Q: What surface of the target does the binder cover?

A: A mostly helical stretch of gonadal protein gdl, from Neoptera insects, mixing hydrophobic, polar and charged side chains. The binder is an antibody Fv.

Q: The target sequence is: MCHSYLQVYFSRKYQMRVPIELLSGLANCLLNDTVFEIVKGLMEIQHVTEKHLFQQRLQVINKHTLEIQNMVNTTPDPEQQEIQKAILLTRHKEELKQTDMKLVLQLDQKVIISLIKKNRLKLCWYNI

The starting antibody is: VH: QVQLQQPGAEVVKPGASVRLSCKASGYTFTDYYMNWVKQRPGQGLEWIGNIDPEDGETNHNEKFKSKATLTADTSSSTAYMQLSSLTSDDSAVYYCARSIRLNYLLFYWGQGTTLTVSS VL: DVQMTQSPASLSVSVGETVTITCRASENILGNLAWYQQKQGKSPQLLVYAASNLFAGVPSRFSGSGSGTQYSLKINSLQSEDFGSYYCQHGKRLPPTFGSGTKLEIK

Computed backbone of the complex, before any changes:
């Protein structure tokens, strides 16, 4: 499965909030078709979510590119342009950092909610 | 070279008004914002407001909105701040300072005018 | 309004020492921060803009750093001409506000 380009764009800290090793360990401990289907579904949810979050990140980058272009087009004085560029690049770096943190939290929330739902079904089953 | 010239001192009576000036040279006056800053001894720095000399649009710190009136005369490259209904709390050094558009960081400062409100 | 908390309020140091002054904003100011030096009886002078960019003519012993809500000004190998007051200022939104200042005195 080709999910690795998000890993190229995010730091290791922001990637794979639910490690494959943890999911595989759950499957091994339970050893039945229902647990395998749960693990497979969670991996699919993570992949789709990562693709969506990458598109959100690209929108921020595109916005930043347009802001620099507009500043260059509307700021003819070279001294003012250089100063404005430094201010914008500093702001853009901080905004992208905030965006990356927000996206990691969104991924964690989606995966955690899915795990909670699967665990509730499991707990009901074990109360025979 | 960028210079912002301000009178060194003004002495006025309580209740009066005063108009402080800031004459700019060494750059295109209408390309930059002119800002005003108040400094009382031991009280630090307070931003009062700014003006865009190109169109006369102003922004004020809410604290100073009724106290200060900002104008600019492009023919003389001079910014003005009128302070009304003066009290002893208005005694301070007042600086003009130039900023670029889209930002409020203050790159060049005048030498300041010391305003004394005294009976 | 964004509140700028600056520390220390005063500092007594010897020539040649390294000094760090800090500034904390009440909200993320996205690196939109300047540092000023004010010598006694003079107007403030810009040292650093956009958190870490050194203004033209400022000695390289001055440096700015930080992000988000926390920022610092560092003076390496302090010189006798560096004494005075230092202020941070954010420009993120109206009104721009200043820190309360740091008075740097030579021992």
């Amino acid at each position: 499965m080709c999910h690795s380009y998000l890993q190229v764009y995010f730091s290791r800290k922001y990637q794979m909030r639910v490690p494959i090793e943890l999911l595989s360990g759950l499957a091994n401990c339970l050893l039945n078709d229902t647990v395998f289907e749960i693990v497979k579904g969670l991996m699919e949810i993570q992949h789709v979510t990562e693709k969506h979050l990458f598109q959100q990140r690209l929108q921020v980058i595109n916005k930043h590119t347009l802001e620099i272009q507009n500043m260059v087009n509307t700021t003819p004085d070279p001294e003012q342009q250089e100063i404005q560029k430094a201010i914008l690049l500093t702001r853009h770096k901080e905004e992208l950092k905030q965006t990356d943190m927000k996206l990691v939290l969104q991924l964690d929330q989606k995966v955690i909610i899915s795990l909670i739902k699967k665990n509730r079904l499991k707990l009901c089953w074990y109360n025979i | 070279q960028v210079q912002l010239q301000q009178p060194g001192a003004e002495v006025v009576k309580p209740g009066a008004s005063v108009r402080l000036s800031c004459k700019a040279s060494g750059y295109t006056f209408t390309d930059y914002y002119m800002n005003w800053v108040k400094q009382r001894p031991g009280q630090g720095l307070e931003w009062i407001g700014n003006i865009d000399p190109e169109d006369g649009e102003t922004n004020h710190n809410e604290k100073f909105k009724s106290k200060a009136t900002l104008t600019a005369d492009t023919s003389s490259s001079t910014a003005y701040m009128q302070l009304s209904s003066l009290t002893s709390d208005d005694s301070a050094v007042y600086y003009c300072a130039r900023s670029i558009r889209l930002n409020y960081l203050l790159f060049y400062w005048g030498q300041g005018t010391t305003l004394t409100v005294s009976s | 309004d964004v509140q700028m908390t600056q520390s220390p309020a005063s500092l007594s140091v010897s020539v040649g020492e390294t000094v760090t002054i800090t500034c904390r904003a009440s909200e993320n100011i996205l690196g939109n921060l300047a540092w000023y030096q004010q010598k006694q009886g003079k107007s403030p002078q810009l040292l650093v803009y956009a958190a870490s960019n050194l203004f033209a003519g400022v000695p390289s012993r001055f440096s700015g750093s930080g992000s988000g809500t926390q920022y610092s000004l560092k003076i390496n190998s302090l010189q006798s001409e560096d004494f005075g007051s230092y202020y941070c200022q954010h420009g993120k939104r109206l009104p721009p506000t200043f820190g309360s200042g740091t008075k740097l005195e030579i021992k």

How are edits judged?

A: All structures and binding outcomes here are computed, not measured. Each mutant is compared with the template, the best design so far. Numbering is sequential along each chain.

Q: Are heavy-chain tyrosine 108 to leucine, light-chain asparagine 28 to serine and light-chain leucine 30 to arginine predicted to be favourable together?

A: Unfavourable, with no reliable pose. Leucine cannot keep Tyr108's hydrogen bond to target Glu79, and Arg30 replaces a leucine lying against target Arg91, Glu94 and Glu95. No single edit can be blamed.

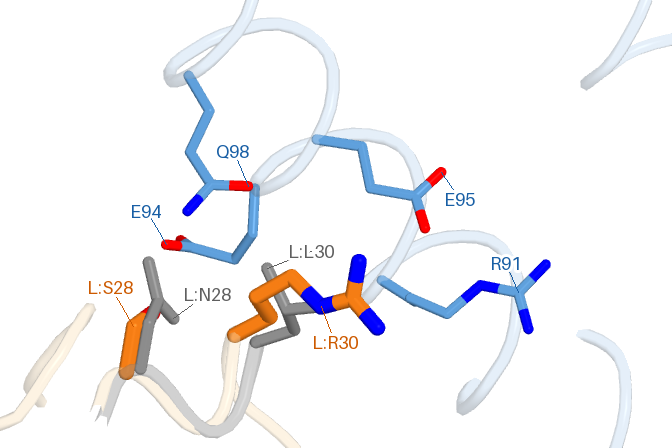
Light-chain Arg30 and Ser28 overlaid on the template's pose near target Arg91 and Glu94, with old side chains gray, new ones orange and target residues blue. Each close-up shows one of several predicted models, with close polar atoms joined by dashes; the text goes by what most predictions agree on, which may be fewer bonds.

Q: Which predicted label fits light-chain leucine 30 to tyrosine: beneficial, detrimental or neutral?

A: Beneficial, so this becomes the template. Tyrosine covers the same three target residues, perhaps offering their long side chains a broader surface. Light-chain Asn28 gains a hydrogen bond to target Glu94, though three others disappear elsewhere.

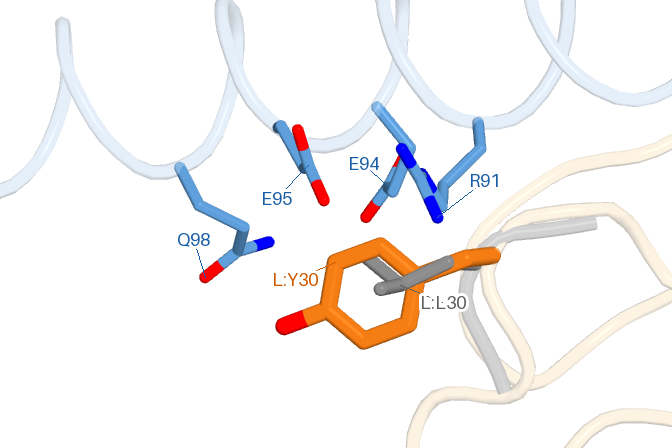
Light-chain leucine 30 to tyrosine, beside target Arg91, Glu94 and Glu95.

Q: What would you expect heavy-chain serine 99 to aspartate, heavy-chain isoleucine 100 to threonine and light-chain asparagine 53 to histidine to do to binding?

A: Probably strengthen it, and all three carry forward, sharing the credit. Ile100 lay against target Gln80, Ile83 and Gln84; the smaller Thr100 meets Ile87 instead. His53 settles against target Ala86, while position 99 still makes no lasting contact. Heavy-chain Arg98 trades a salt bridge with target Glu79 for a hydrogen bond to Gln80.

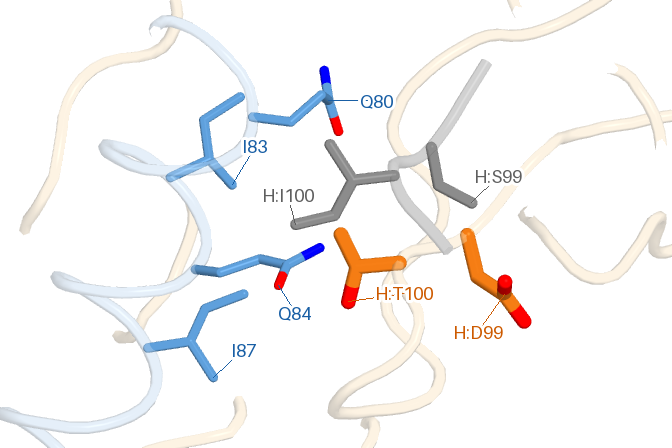
Heavy-chain Thr100 and Asp99, with target Gln80, Ile83, Gln84 and Ile87.

Q: What is the expected outcome of light-chain tyrosine 30 to phenylalanine with light-chain glycine 31 to isoleucine?

A: Probably much diminished binding, with no dependable pose. The ring, which in the template rests on target Glu94, Glu95 and Gln98, loses its hydroxyl, and isoleucine adds bulk where glycine grazed target Thr90. Either could be responsible.

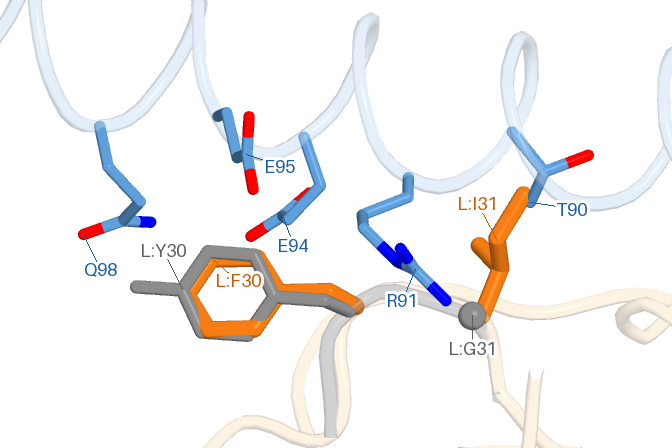
Light-chain Phe30 and Ile31 overlaid on the template's pose, near target Thr90 and Glu94.

Q: Do light-chain asparagine 28 to arginine, alanine 50 to threonine and phenylalanine 55 to tryptophan strengthen or weaken the modelled complex?

A: They weaken it greatly, leaving the pose uncertain. Asn28 bonded to target Glu94, Ala50 sat against Ile87 and Thr90, and Phe55 brushed Ile83. All three grow, so crowding is plausible.

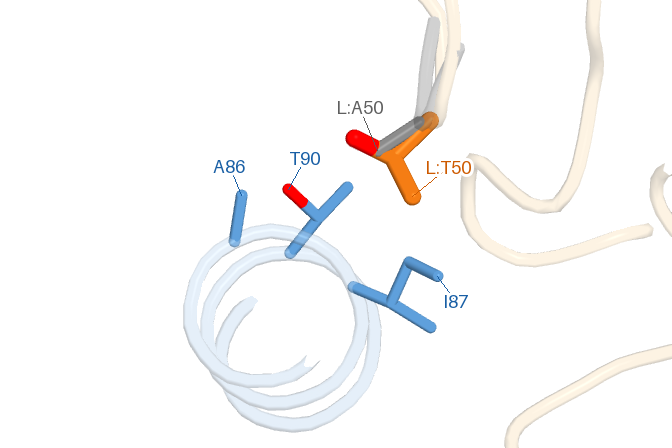
Light-chain alanine 50 to threonine, overlaid on the template's pose by target Ala86, Ile87 and Thr90.

Q: Is heavy-chain glutamate 54 to lysine with heavy-chain leucine 102 to valine favourable in the predictions?

A: Favourable, and both join the template. Valine keeps leucine's contacts with target Gln84, Ile87 and Leu88 but drops a backbone hydrogen bond to Arg91. Heavy-chain Tyr32 gains a bond to target Gln84. Position 54 makes no lasting contact either way, though its charge reversal could contribute.

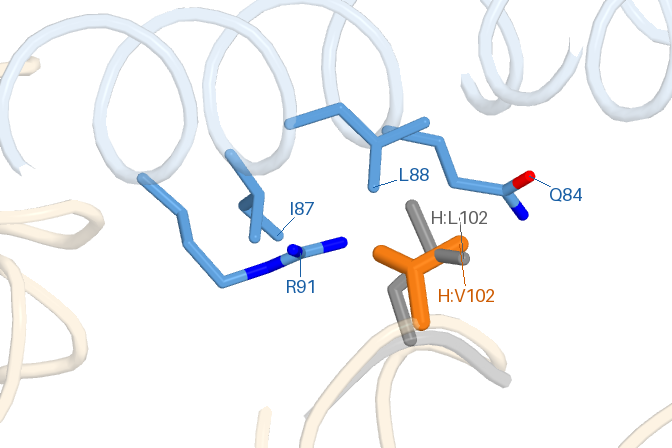
Heavy-chain leucine 102 to valine, with target Gln84, Ile87, Leu88 and Arg91.

Q: What predicted label suits heavy-chain valine 102 to phenylalanine with heavy-chain tyrosine 108 to valine?

A: Strongly detrimental. The pose shifts, and Phe102 only grazes target Gln84, leaving Ile87 and Leu88, perhaps because the ring is too large. Val108 also loses the hydrogen bond that tyrosine makes to target Gln80 in the template.

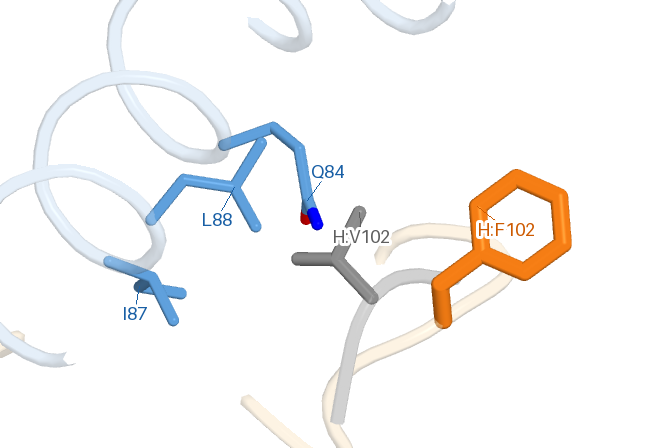
Heavy-chain valine 102 to phenylalanine, with target Gln84, Ile87 and Leu88.

Q: What would you expect from heavy-chain valine 102 to isoleucine alone?

A: Probably no real change in binding, so valine stays. Isoleucine, similarly branched and hydrophobic, covers the same three target residues, although heavy-chain Tyr32 loses its bond to target Gln84.

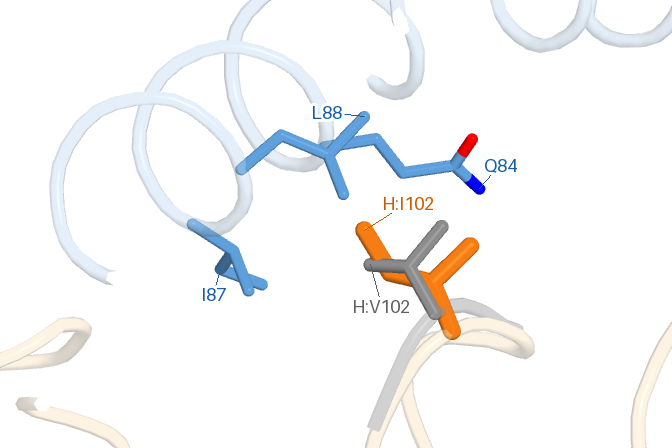
Heavy-chain valine 102 to isoleucine, with target Gln84, Ile87 and Leu88.

Q: What is the expected outcome of heavy-chain arginine 101 to aspartate?

A: Probably much diminished binding. Arginine hydrogen-bonds to the backbone of target Thr74 and to Thr75. Aspartate, short and unable to donate such bonds, only skims Thr74 and Gln84. Heavy-chain Tyr32 and Thr100 also lose their bonds to target Gln84.

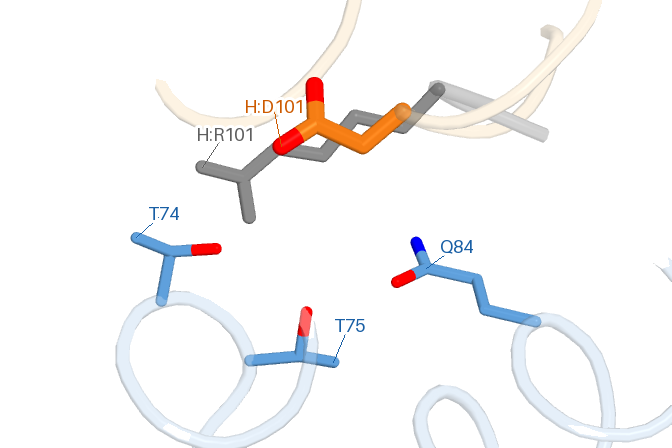
Heavy-chain arginine 101 to aspartate, with target Thr74, Thr75 and Gln84.

Q: Do heavy-chain tyrosine 108 to tryptophan, light-chain asparagine 28 to proline and light-chain glycine 31 to aspartate strengthen or weaken the predicted complex?

A: They weaken it sharply, and no credible pose emerges. The residues bonding to target Gln80 and Glu94 are both replaced, and a charge arrives near target Thr90. Their effects cannot be separated.

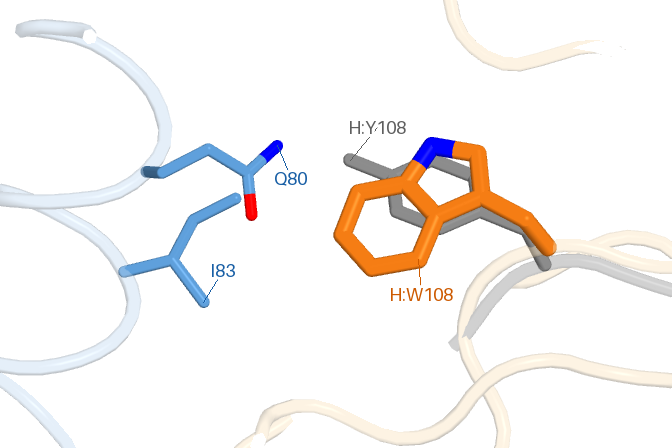
Heavy-chain tyrosine 108 to tryptophan, overlaid on the template's pose by target Gln80 and Ile83.

Q: Is heavy-chain tyrosine 32 to glycine with heavy-chain tyrosine 108 to histidine predicted to be favourable?

A: Highly unfavourable. Glycine has no side chain to bond with target Gln84, and the shorter histidine gives up target Gln80, merely brushing Glu79. Heavy-chain Arg98 loses its bond to Gln80 too, suggesting these polar contacts support one another.

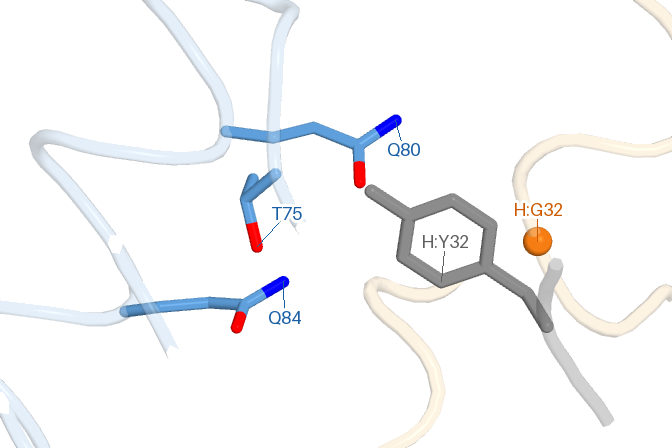
Heavy-chain tyrosine 32 to glycine, with target Thr75, Gln80 and Gln84.

Q: How would the predictions label heavy-chain valine 102 to leucine, heavy-chain asparagine 103 to serine and light-chain tyrosine 30 to leucine?

A: Detrimental. Leu102 regains the backbone bond to target Arg91 but leaves Ile87, which Ser103 scarcely reaches. Leu30 keeps target Glu94 and Glu95 but misses Gln98. Thinner packing at both sites may explain it.

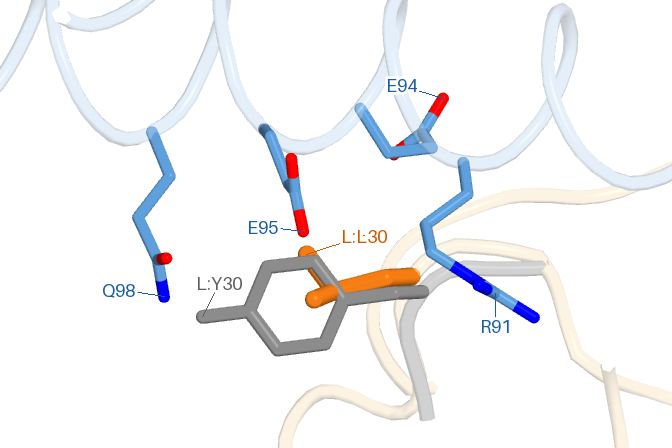
Light-chain tyrosine 30 to leucine, with target Glu94, Glu95 and Gln98.

Q: What would you expect light-chain tyrosine 30 to asparagine with light-chain alanine 50 to leucine to do to binding?

A: Probably weaken it greatly; the pose is unresolved. Asparagine removes the ring from target Glu94, Glu95 and Gln98, while leucine may crowd target Ile87 and Thr90.

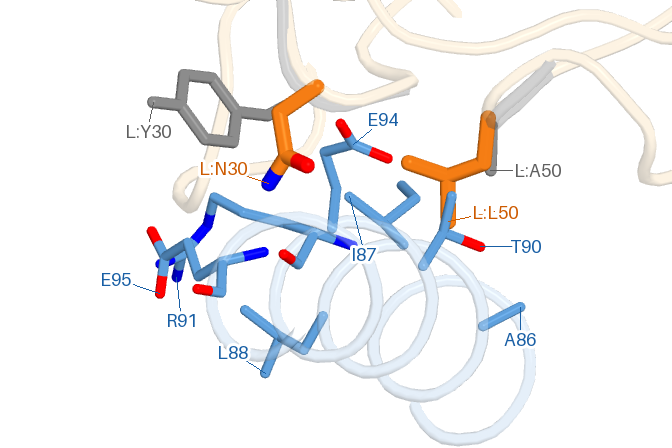
Light-chain Asn30 and Leu50 overlaid on the template's pose, near target Ile87, Thr90 and Glu94.

Q: What is the expected outcome of light-chain tyrosine 30 to asparagine alone?

A: Probably much diminished binding. Asparagine touches only target Glu94, and light-chain Asn28 loses its bond there. This edit suffices for a large predicted loss, suggesting that polarity cannot replace the ring's breadth.

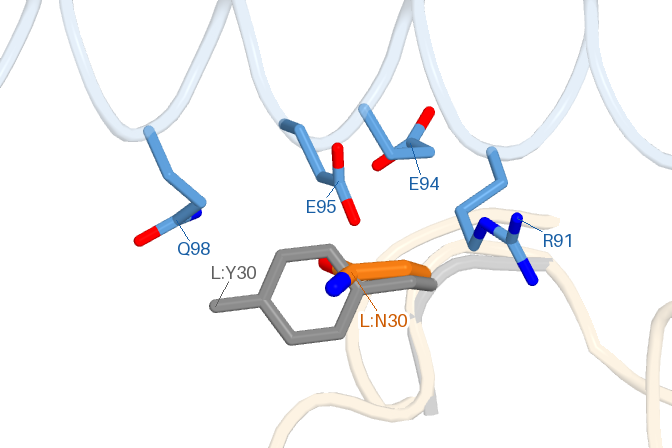
Light-chain tyrosine 30 to asparagine, with target Glu94, Glu95 and Gln98.

Q: Does light-chain histidine 53 to valine strengthen or weaken the modelled complex?

A: Neither, so histidine stays. Valine makes only glancing contact with target Ala86, implying that histidine's closer packing contributes little.

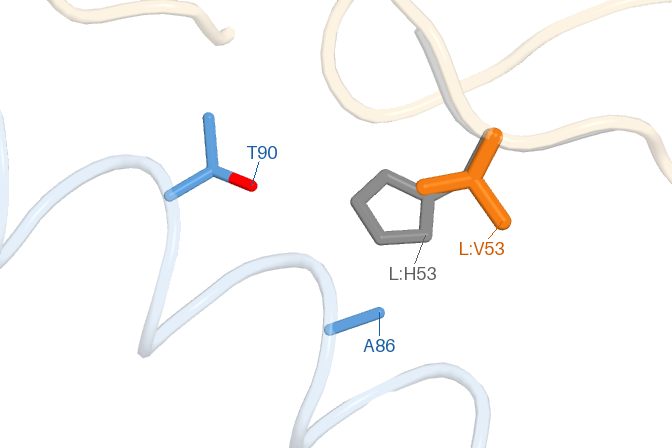
Light-chain histidine 53 to valine, with target Ala86 and Thr90.

Q: Are heavy-chain arginine 101 to proline, heavy-chain tyrosine 108 to tryptophan and light-chain glycine 31 to arginine predicted to be favourable?

A: Very unfavourable, without a trustworthy pose. Proline cannot supply arginine's bonds to target Thr74 and Thr75, consistent with the aspartate mutant, but added bulk at the other two positions may also matter.

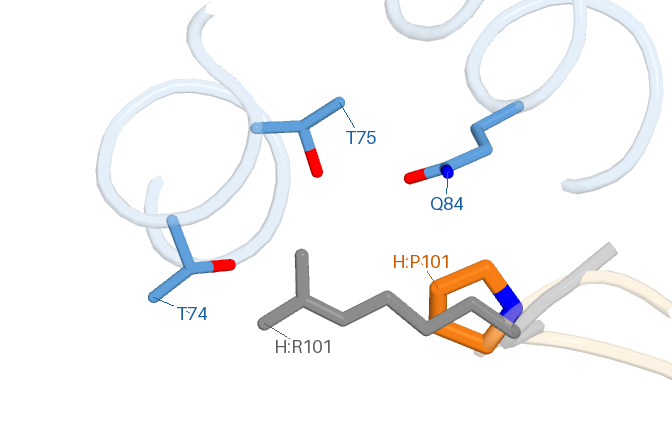
Heavy-chain arginine 101 to proline, overlaid on the template's pose by target Thr74, Thr75 and Gln84.

Q: Which predicted label fits heavy-chain arginine 98 to valine with heavy-chain tyrosine 108 to phenylalanine?

A: Strongly detrimental, with no convincing pose. Both original side chains hydrogen-bond to target Gln80 and neither replacement can, a plausible cause, though neither edit is isolated.

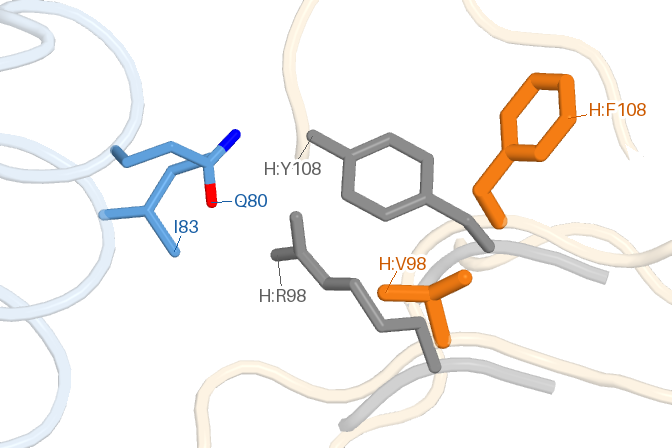
Heavy-chain Val98 and Phe108 overlaid on the template's pose, by target Gln80 and Ile83.

Q: Which design is best overall?

A: The one carrying heavy-chain Lys54, Asp99, Thr100 and Val102 with light-chain Tyr30 and His53. It is predicted to bind far better than the start, with moderate confidence in its interface.

Its sequence is: VH: QVQLQQPGAEVVKPGASVRLSCKASGYTFTDYYMNWVKQRPGQGLEWIGNIDPKDGETNHNEKFKSKATLTADTSSSTAYMQLSSLTSDDSAVYYCARDTRVNYLLFYWGQGTTLTVSS VL: DVQMTQSPASLSVSVGETVTITCRASENIYGNLAWYQQKQGKSPQLLVYAASHLFAGVPSRFSGSGSGTQYSLKINSLQSEDFGSYYCQHGKRLPPTFGSGTKLEIK

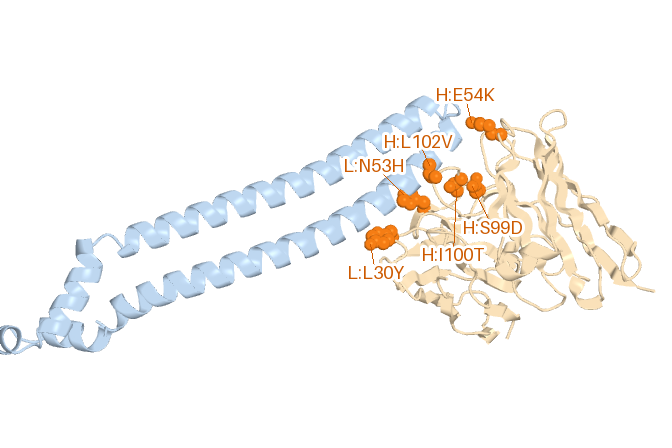
The final complex, with the target pale blue, the binder pale orange and side chains differing from the start as orange spheres.

Q: What does this target want from a binder?

A: The predictions favour hydrophobic packing on target Ile83, Ile87 and Leu88, supplied by valine or isoleucine at heavy-chain 102, heavy-chain Phe107, and light-chain Tyr49 and Ala50. Around that, they favour long hydrogen-bonding side chains: heavy-chain Arg101 for target Thr74 and Thr75, Arg98 and Tyr108 for Gln80, and Tyr32 for Gln84. Light-chain Tyr30 supplies a broad ring across target Glu94, Glu95 and Gln98, while light-chain 53 tolerates histidine or valine.

They disfavour aspartate at heavy-chain 101 and asparagine at light-chain 30. Replacing heavy-chain Tyr108, putting phenylalanine at heavy-chain 102, or enlarging light-chain Gly31 or Ala50 also looks risky, though that evidence comes only from combined edits.